Target, a bacterial pectin degradation protein: MFVLDSQIASEELDNGVVRKIKGYIDDLMLVELTWKAGQEGVLHHHPHRQCDYVVKGRFEVTLGGEKRALGPGDCFYVKADVPHGVKALEDGGVLLDIFTPMREDFIK

Starting antibody Fv: VH: QLQLQESGPGLVKPSETLTLTCTVSGGSVKDGRYKWVWIRQPPGKGLEWIGHIFSTGSTYYNPSLKSRVTVSVDTSKNQFSLKLNSVAATDTALYYCARDAFSDDGSIIDIWGQGTLVTVSS VL: QSALTQPASVSGSPGQSITISCTGTSSDVVYLNYVSWYQQHPGKAPELMIYKASKRPSGVSDRFSGSKSGNTASLTISGLQAEDEADYYCSSDTSSATLVFGGGTKLTVL

Co-folded model of the target and the binder:
Amino acid sequence: MFVLDSQIASEELDNGVVRKIKGYIDDLMLVELTWKAGQEGVLHHHPHRQCDYVVKGRFEVTLGGEKRALGPGDCFYVKADVPHGVKALEDGGVLLDIFTPMREDFIK
Amino acid sequence: QLQLQESGPGLVKPSETLTLTCTVSGGSVKDGRYKWVWIRQPPGKGLEWIGHIFSTGSTYYNPSLKSRVTVSVDTSKNQFSLKLNSVAATDTALYYCARDAFSDDGSIIDIWGQGTLVTVSS
Amino acid sequence: QSALTQPASVSGSPGQSITISCTGTSSDVVYLNYVSWYQQHPGKAPELMIYKASKRPSGVSDRFSGSKSGNTASLTISGLQAEDEADYYCSSDTSSATLVFGGGTKLTVL
């Protein structure tokens, strides 16, 4: 299955972050998030395992009680139910979020 | 539309195990948009979160109860259950099951059962 | 002790506006963007009134509004009516992936 970026609708979330669901199959989902400086994905948890990849910009990541600044090419992994949060440090930051299983709560 | 109904004993003896079941109708416990929650309220007191279970089977519990509590799901019966071991008089409460339409921005308990009173007494 | 503190009671007269506060005891514990408010009439199950600090579910009167500032969330009821007399609970998720309720506030309509 191919997914073309030009065919994907974007959604502005309540915190101002722009989300694109790049696609999903049964147990795998890819999401792209675009950020402005100071926007925050506040600390939260879910049963879905997660891998994040920084495409552009810099982010302060909170993961399991630790904080670290990440830049392009850096990633972090979230085990099920581990609290995590993100703060964008630059305008135009881009994160890719990969979930397994898929985030059914994002659909609809 | 979706409804939740608690069932179980109204009376449990001290040191025994309380088991309650919540039956989901008009929806599915397998729906990954939701998590399934137990909350209790001692007579004349406030609400206390007991724990929850995701459709994947992942659970989280109130730290004060974690050693005694188990929440489980039975997809074949479209039910989820609470097991509380070694009950004492302080476990006397109205027990609610509930649905949480959670988001990354927090819990959203949008549907509650009617509640079932459980009394711990010899 | 709850990580969310509410006044034990508040009162108001019909037609007035009242505000119920919900204060986190630690910034590591409570994310006030997540605050939900529940109304509970005697002998009834709680009902969701506000979620995500300020959003109102379908069917809830626009007399109910939520806000936050600093470490305090607030529920405001305008045009107070007799049927608003109930217990009100705030709730939030914690940094330890748990759910906490405030101690509850009894609203009396005079």

None of these binders was made or assayed; all structures and outcomes were computed. Numbering runs sequentially along each chain. Binder residues are marked heavy or light, and all others belong to the target.

The site consisted mostly of loops, with a helical stretch at Glu104 to Phe106. In the starting model, heavy Arg33 lay against Glu104 and Asp105, heavy Phe102 touched Asp105, and heavy Asp104 formed a salt bridge with Arg103. Heavy Phe54 met Pro47, and heavy Tyr60 met His45 and Asp81. Light Tyr31 and Tyr34 covered Leu43 and Val42, light Ala97 sat against His45 and Pro83, and light Lys52 and Lys55 paired with Asp14.

## Mutant 1: light Asp93Phe

Light Asp93, in CDR-L3, only grazed His45. For this binder, Asp93Phe was predicted to hinder binding. No reliable pose emerged, so the reason is uncertain, but a phenyl ring may have been too bulky beside the histidine. The starting design was kept.

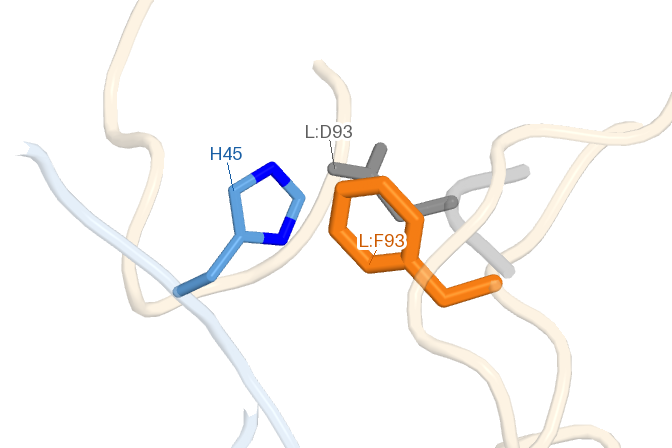
Light Asp93Phe near His45, with the old side chain gray, the new one orange and the target residue blue. Throughout, dashed lines are the polar contacts of just the one model drawn; the discussion ignores those that don't recur across predictions.

## Mutant 2: heavy Asp31Ser, light Tyr34Val

Heavy Asp31 (CDR-H1) brushed Glu104, and light Tyr34 (CDR-L1) rested on Val42. The model said that Asp31Ser with Tyr34Val greatly strengthened the interface.

Heavy Ser31 still only brushed Glu104, and light Val34 had no lasting contact. The gains came in CDR-H2, where heavy Phe54 reached His48 and Pro101, and heavy Thr56 reached Pro101. Removing a negative charge near Glu104, or a large ring near Val42, may have let the Fv settle differently; the two effects could not be separated. Both substitutions were carried forward as the best design so far.

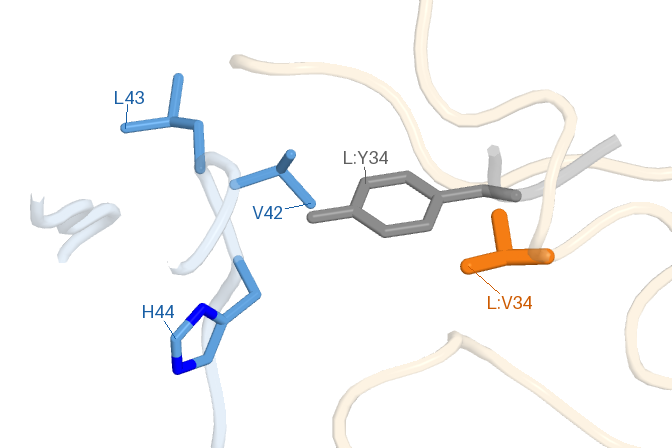
Light Tyr34Val with target Val42, Leu43 and His44.

## Mutant 3: heavy Ser31Tyr, heavy Tyr60Asp

Heavy Ser31 lay just within reach of Glu104, and heavy Tyr60 (CDR-H2) leaned on Asp81. For predicted binding, Ser31Tyr with Tyr60Asp was very harmful relative to the best design so far. The complex could not be placed with confidence. Repulsion between the new carboxylate and Asp81 was plausible, though the added bulk at heavy position 31 could also have mattered.

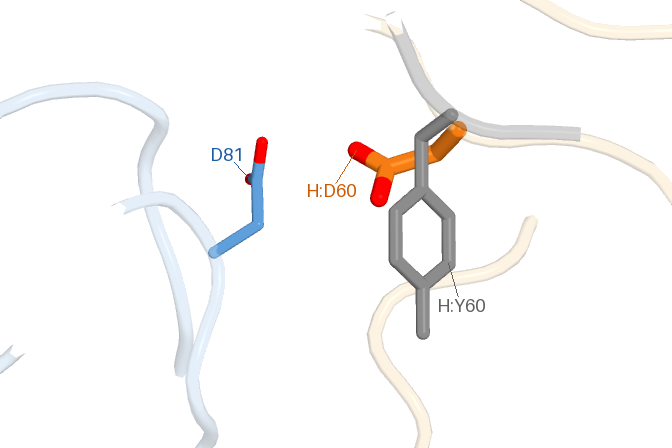
Heavy Tyr60Asp beside target Asp81, with the mutant laid onto the earlier design's pose.

## Mutant 4: heavy Phe102Tyr

In the best design so far, heavy Phe102 (CDR-H3) lay against Pro47 and His48. Carrying Phe102Tyr, the binder was expected to attach far less firmly. The pose shifted and the tyrosine met Asp105 instead. Heavy Lys35 lost Pro47 and heavy Phe54 lost His48 and Pro101, while heavy Ser58 gained a hydrogen bond to Asp81. The added hydroxyl probably fitted poorly where the plain ring had sat.

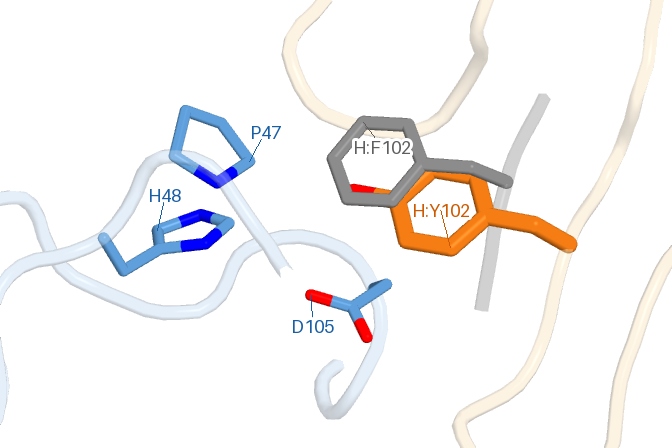
Heavy Phe102Tyr with target Pro47, His48 and Asp105.

## Mutant 5: light Ser95Met

Light Ser95 (CDR-L3) made glancing contact with Leu43 and Pro83. According to the structural model, Ser95Met left binding essentially unaffected. Methionine settled against both residues, and light Leu32 also reached Leu43. The extra nonpolar contact brought no clear benefit, perhaps being offset by the cost of ordering a flexible side chain. Serine was retained.

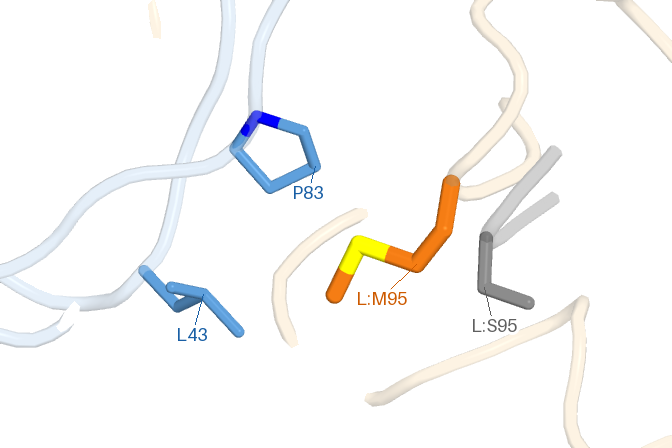
Light Ser95Met with target Leu43 and Pro83, the old binder laid onto the new pose.

## Mutant 6: heavy Arg33Lys, heavy Tyr60Phe

Heavy Arg33 (CDR-H1) lay along Glu104 and Asp105, with a backbone hydrogen bond to Glu104, while heavy Tyr60 touched Asp81. With Arg33Lys and Tyr60Phe, the predicted interface was far worse than that of the best design so far.

The lysine touched Glu104 and bonded to the Ile107 backbone, and the phenylalanine met His45 and Asp81. The pose moved, however, taking heavy Lys35 off Pro47 and heavy Phe54 off His48 and Pro101. Those losses probably outweighed the gains, but this pair alone could not assign blame.

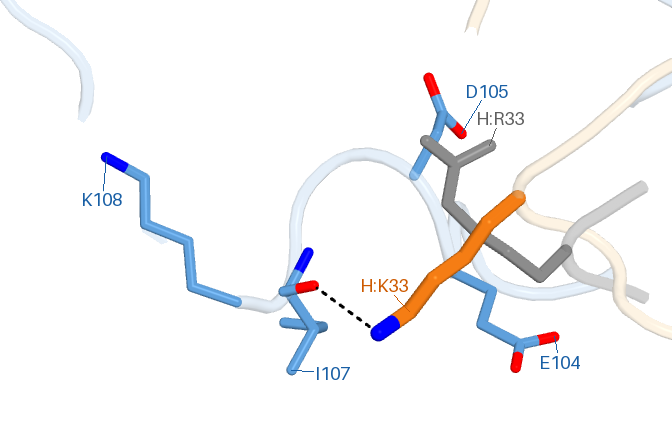
Heavy Arg33Lys with target Glu104, Asp105, Ile107 and Lys108.

## Mutant 7: heavy Asp104Tyr

Heavy Asp104 (CDR-H3) touched His44 and paired with Arg103, although it sat near the like-charged Asp105. For this binder, Asp104Tyr was predicted to hinder binding severely. No dependable pose was found. Losing the salt bridge and adding a large ring likely cost more than any relief of repulsion could return.

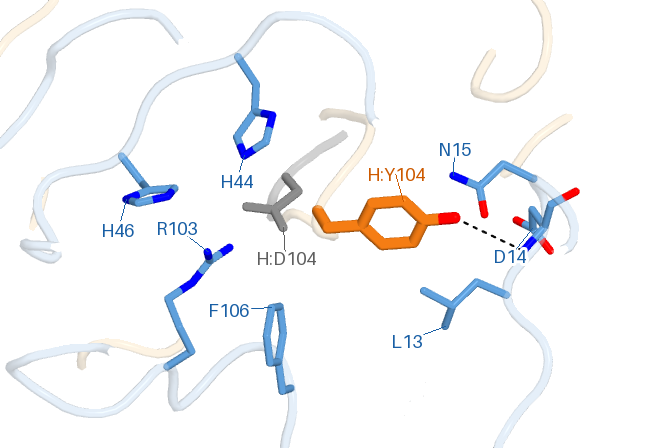
Heavy Asp104Tyr among target residues including His44, His46, Arg103 and Phe106.

## Mutant 8: light Tyr31Met, light Ser96Val

Light Tyr31 (CDR-L1) rested on Leu43, and light Ser96 (CDR-L3) skimmed Pro83. The model said that Tyr31Met with Ser96Val greatly weakened the interface. Methionine kept the Leu43 contact, while valine held none. Light Lys52 and Lys55 regained their starting salt bridges to Asp14, but heavy Lys35 lost Pro47 and heavy Phe54 lost His48 and Pro101. This suggested that the heavy-chain packing was worth more than those charge pairs.

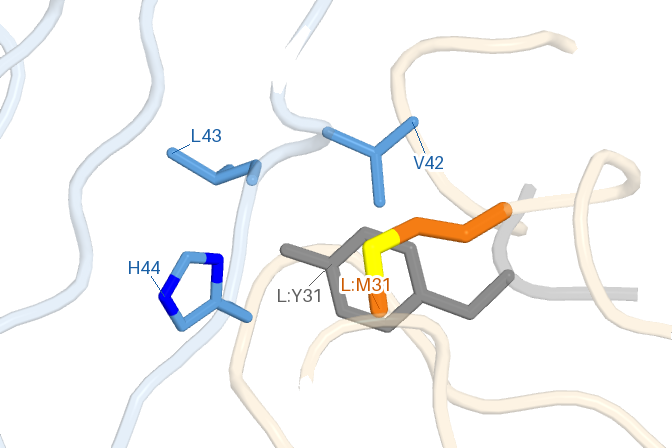
Light Tyr31Met with target Val42, Leu43 and His44.

## Mutant 9: heavy Phe54Tyr, light Ser96Thr

Heavy Phe54 spanned Pro47, His48 and Pro101, whereas light Ser96 scarcely reached Pro83. For computed binding, Phe54Tyr with Ser96Thr was very harmful. The tyrosine kept only Pro47, and the threonine had no stable contact. New hydrogen bonds from heavy Arg33 to the Glu104 and Ile107 backbones did not compensate. A hydroxyl may have suited the proline-rich patch poorly, though the light substitution could have contributed.

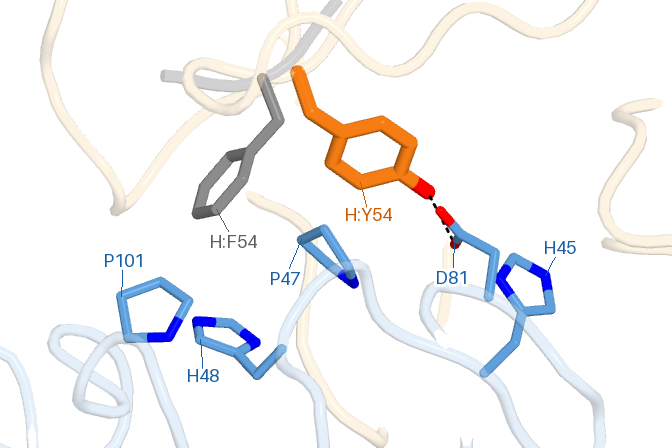
Heavy Phe54Tyr with target His45, Pro47, His48, Asp81 and Pro101.

## Mutant 10: light Val30Glu

Light Val30 (CDR-L1) had no persistent contact with the target. Carrying Val30Glu, the binder was expected to attach less firmly. Glutamate made no contact either, yet heavy Phe54 lost Pro101, heavy Phe102 lost Pro47, and light Asp93 lost a hydrogen bond to His45. The effect appeared indirect, possibly through a change in the shape of CDR-L1.

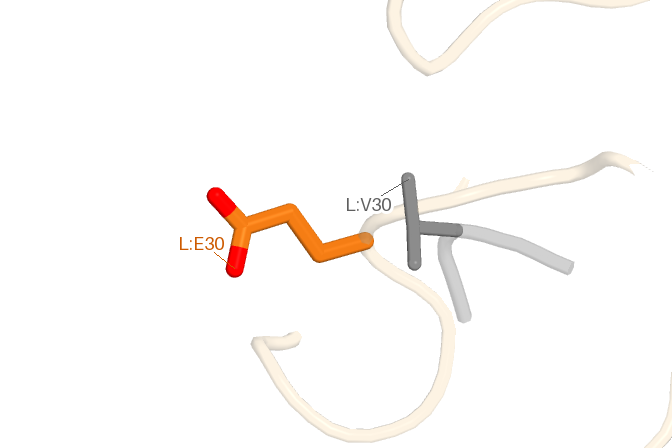
Light Val30Glu, with no target residue close enough to be drawn.

## Mutant 11: heavy Ser103Arg

Heavy Ser103 (CDR-H3) lightly touched Asp105. According to the structural model, Ser103Arg sharply decreased binding. Although arginine can pair with aspartate, no trustworthy pose was obtained. The long side chain may have crowded the loop between heavy Phe102 and heavy Asp104, or been repelled by the target's Arg103.

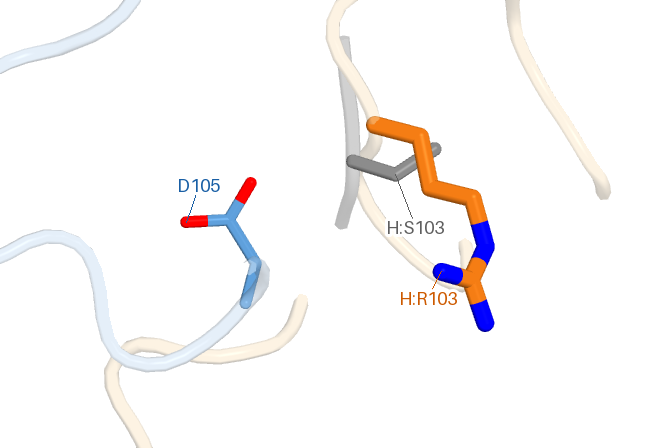
Heavy Ser103Arg beside target Asp105.

## Mutant 12: light Ala97Thr

Light Ala97 (CDR-L3) sat against His45. With Ala97Thr, the modelled interface was far worse than that of the best design so far. The pose was too uncertain for contacts to be read. A branched side chain perhaps could not fit the space that a methyl group had occupied.

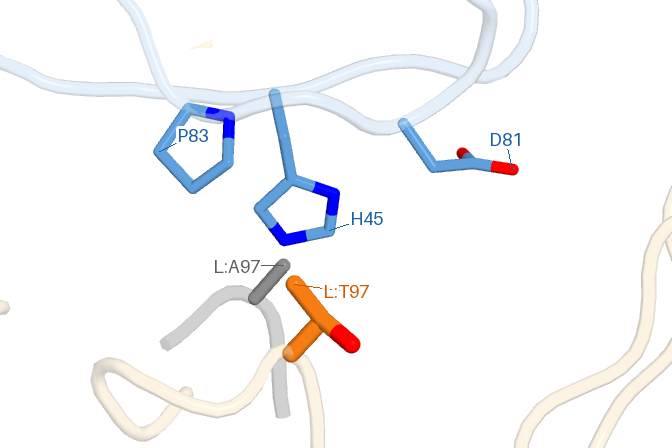
Light Ala97Thr with target His45, Asp81 and Pro83.

## Mutant 13: heavy Phe54Tyr, heavy Tyr60Phe

Heavy Phe54 covered Pro47, His48 and Pro101, and heavy Tyr60 abutted Asp81. For this binder, Phe54Tyr with Tyr60Phe was predicted to hinder binding. Heavy Phe60 kept Asp81, but heavy Tyr54 again held only Pro47. In the shifted pose, heavy Thr56 left Pro101, and heavy Lys35 and Phe102 left Pro47. Both mutants containing heavy Tyr54 had fared poorly, which hinted at a preference for phenylalanine, although neither isolated it.

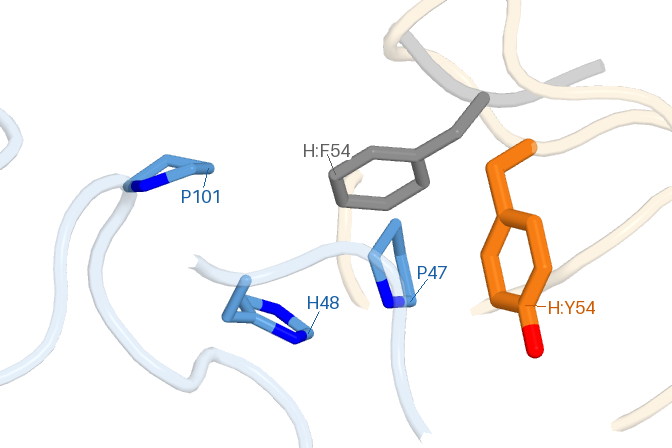
Heavy Phe54Tyr with target Pro47, His48 and Pro101.

## Mutant 14: heavy Arg33Asp

Heavy Arg33 faced the acidic pair Glu104 and Asp105. The model said that Arg33Asp greatly weakened the interface. It gave no convincing pose. Reversing the charge presumably set a carboxylate against two others, and the shorter side chain would also have offered less surface for packing.

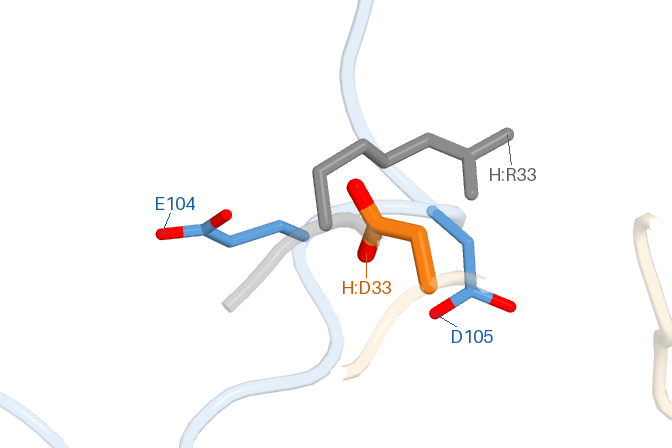
Heavy Arg33Asp with target Glu104 and Asp105.

## Mutant 15: heavy Thr56Val

Heavy Thr56 (CDR-H2) rested against Pro101. For predicted binding, Thr56Val was very harmful. No well-defined complex resulted, so contacts could not explain the loss. Valine has nearly the shape of threonine, which suggested that the hydroxyl mattered, perhaps in holding the loop's conformation.

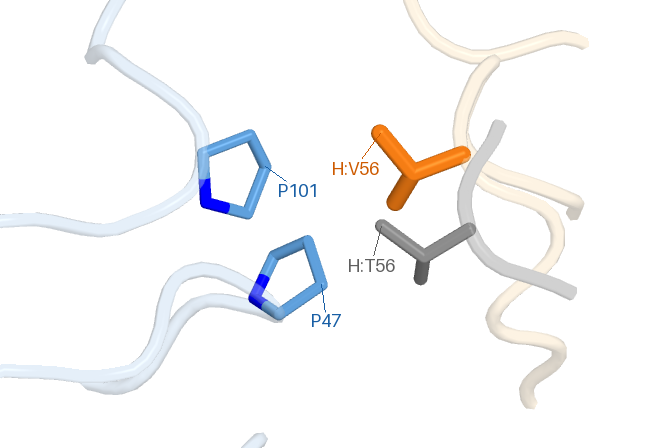
Heavy Thr56Val with target Pro47 and Pro101.

## Mutant 16: heavy Arg33Lys

Heavy Arg33, lying along Glu104 and Asp105, was this time changed to lysine alone. Carrying Arg33Lys, the binder was expected to attach far less firmly. Lysine touched both acids and bonded to the Ile107 backbone, but the pose shifted, and heavy Lys35 and Phe54 lost the same contacts as in mutant 6. Positive charge was evidently insufficient; arginine's reach or its flat guanidinium group may have helped to position the Fv.

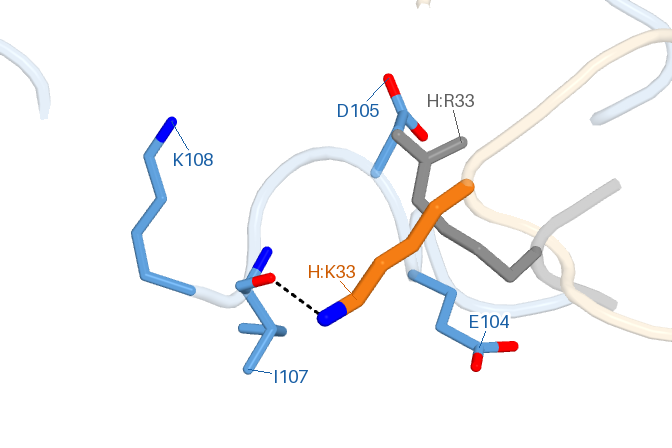
Heavy Arg33Lys near target Glu104, Asp105, Ile107 and Lys108.

## Mutant 17: heavy Phe102Ser

The ring of heavy Phe102 contacted Pro47 and His48. According to the structural model, Phe102Ser strongly decreased binding. Serine made no lasting contact, and as the pose moved, heavy Phe54 exchanged His48 and Pro101 for His46. Taken with the tyrosine mutant, this implied that the position needed a side chain both large and nonpolar.

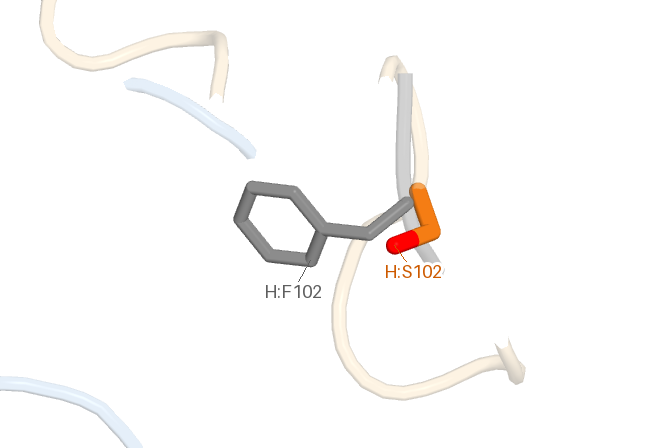
Heavy Phe102Ser, with the old binder laid onto the new pose and no target residue near enough to be drawn.

## Mutant 18: heavy Ser55Tyr

Heavy Ser55 (CDR-H2) had no consistent contact with the target. With Ser55Tyr, the predicted interface was better than that of the best design so far. The tyrosine lay against Pro101, and heavy His52 gained a hydrogen bond to Asp81, while light Tyr31 lost Leu43. Aromatic rings stack well on proline, so the new ring probably extended the patch formed by heavy Phe54 and Thr56. The substitution was kept.

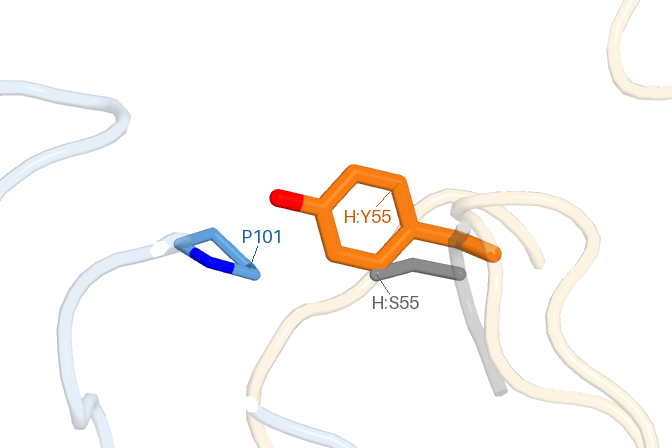
Heavy Ser55Tyr beside target Pro101.

## The final design and the target's preferences

The best design overall was mutant 18, carrying heavy Asp31Ser, heavy Ser55Tyr and light Tyr34Val. It was predicted to bind far better than the start, and its interface was modelled with moderate confidence.

Final sequence: VH: QLQLQESGPGLVKPSETLTLTCTVSGGSVKSGRYKWVWIRQPPGKGLEWIGHIFYTGSTYYNPSLKSRVTVSVDTSKNQFSLKLNSVAATDTALYYCARDAFSDDGSIIDIWGQGTLVTVSS VL: QSALTQPASVSGSPGQSITISCTGTSSDVVYLNVVSWYQQHPGKAPELMIYKASKRPSGVSDRFSGSKSGNTASLTISGLQAEDEADYYCSSDTSSATLVFGGGTKLTVL

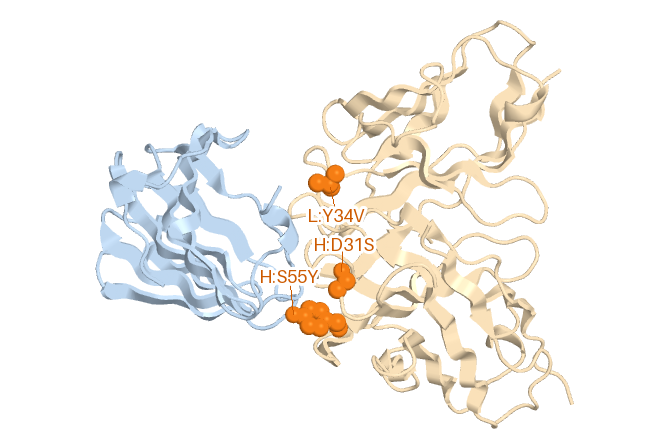
The whole final complex, with the target pale blue, the binder pale orange and the side chains that differ from the start as orange spheres.

The predictions favored aromatic packing over Pro47, His48 and Pro101: phenylalanine at heavy 102 and probably heavy 54, with tyrosine at heavy 55 and threonine alongside at heavy 56. Every poorer mutant with a readable pose lost part of this packing, and salt bridges to Asp14 did not make up for it.

Around that patch, they favored arginine at heavy 33, which in the final model bonded to the Glu104 and Ile107 backbones, and aspartate at heavy 104, paired with Arg103. Asp81 was held by a salt bridge from heavy Lys35, a hydrogen bond from heavy His52 and the ring of heavy Tyr60. His45 was best served by a small alanine at light 97 and a hydrogen-bonding aspartate at light 93. Serine at heavy 31 and valine at light 34 were supported only as a pair.

The predictions disfavored bulky replacements at heavy 103, heavy 104 and light 93, and acids at heavy 33, light 30 and possibly heavy 60. They also argued against assuming that conservative changes are safe on this target: heavy Arg33Lys, heavy Thr56Val, heavy Phe102Tyr and light Ala97Thr each caused a large predicted loss on its own.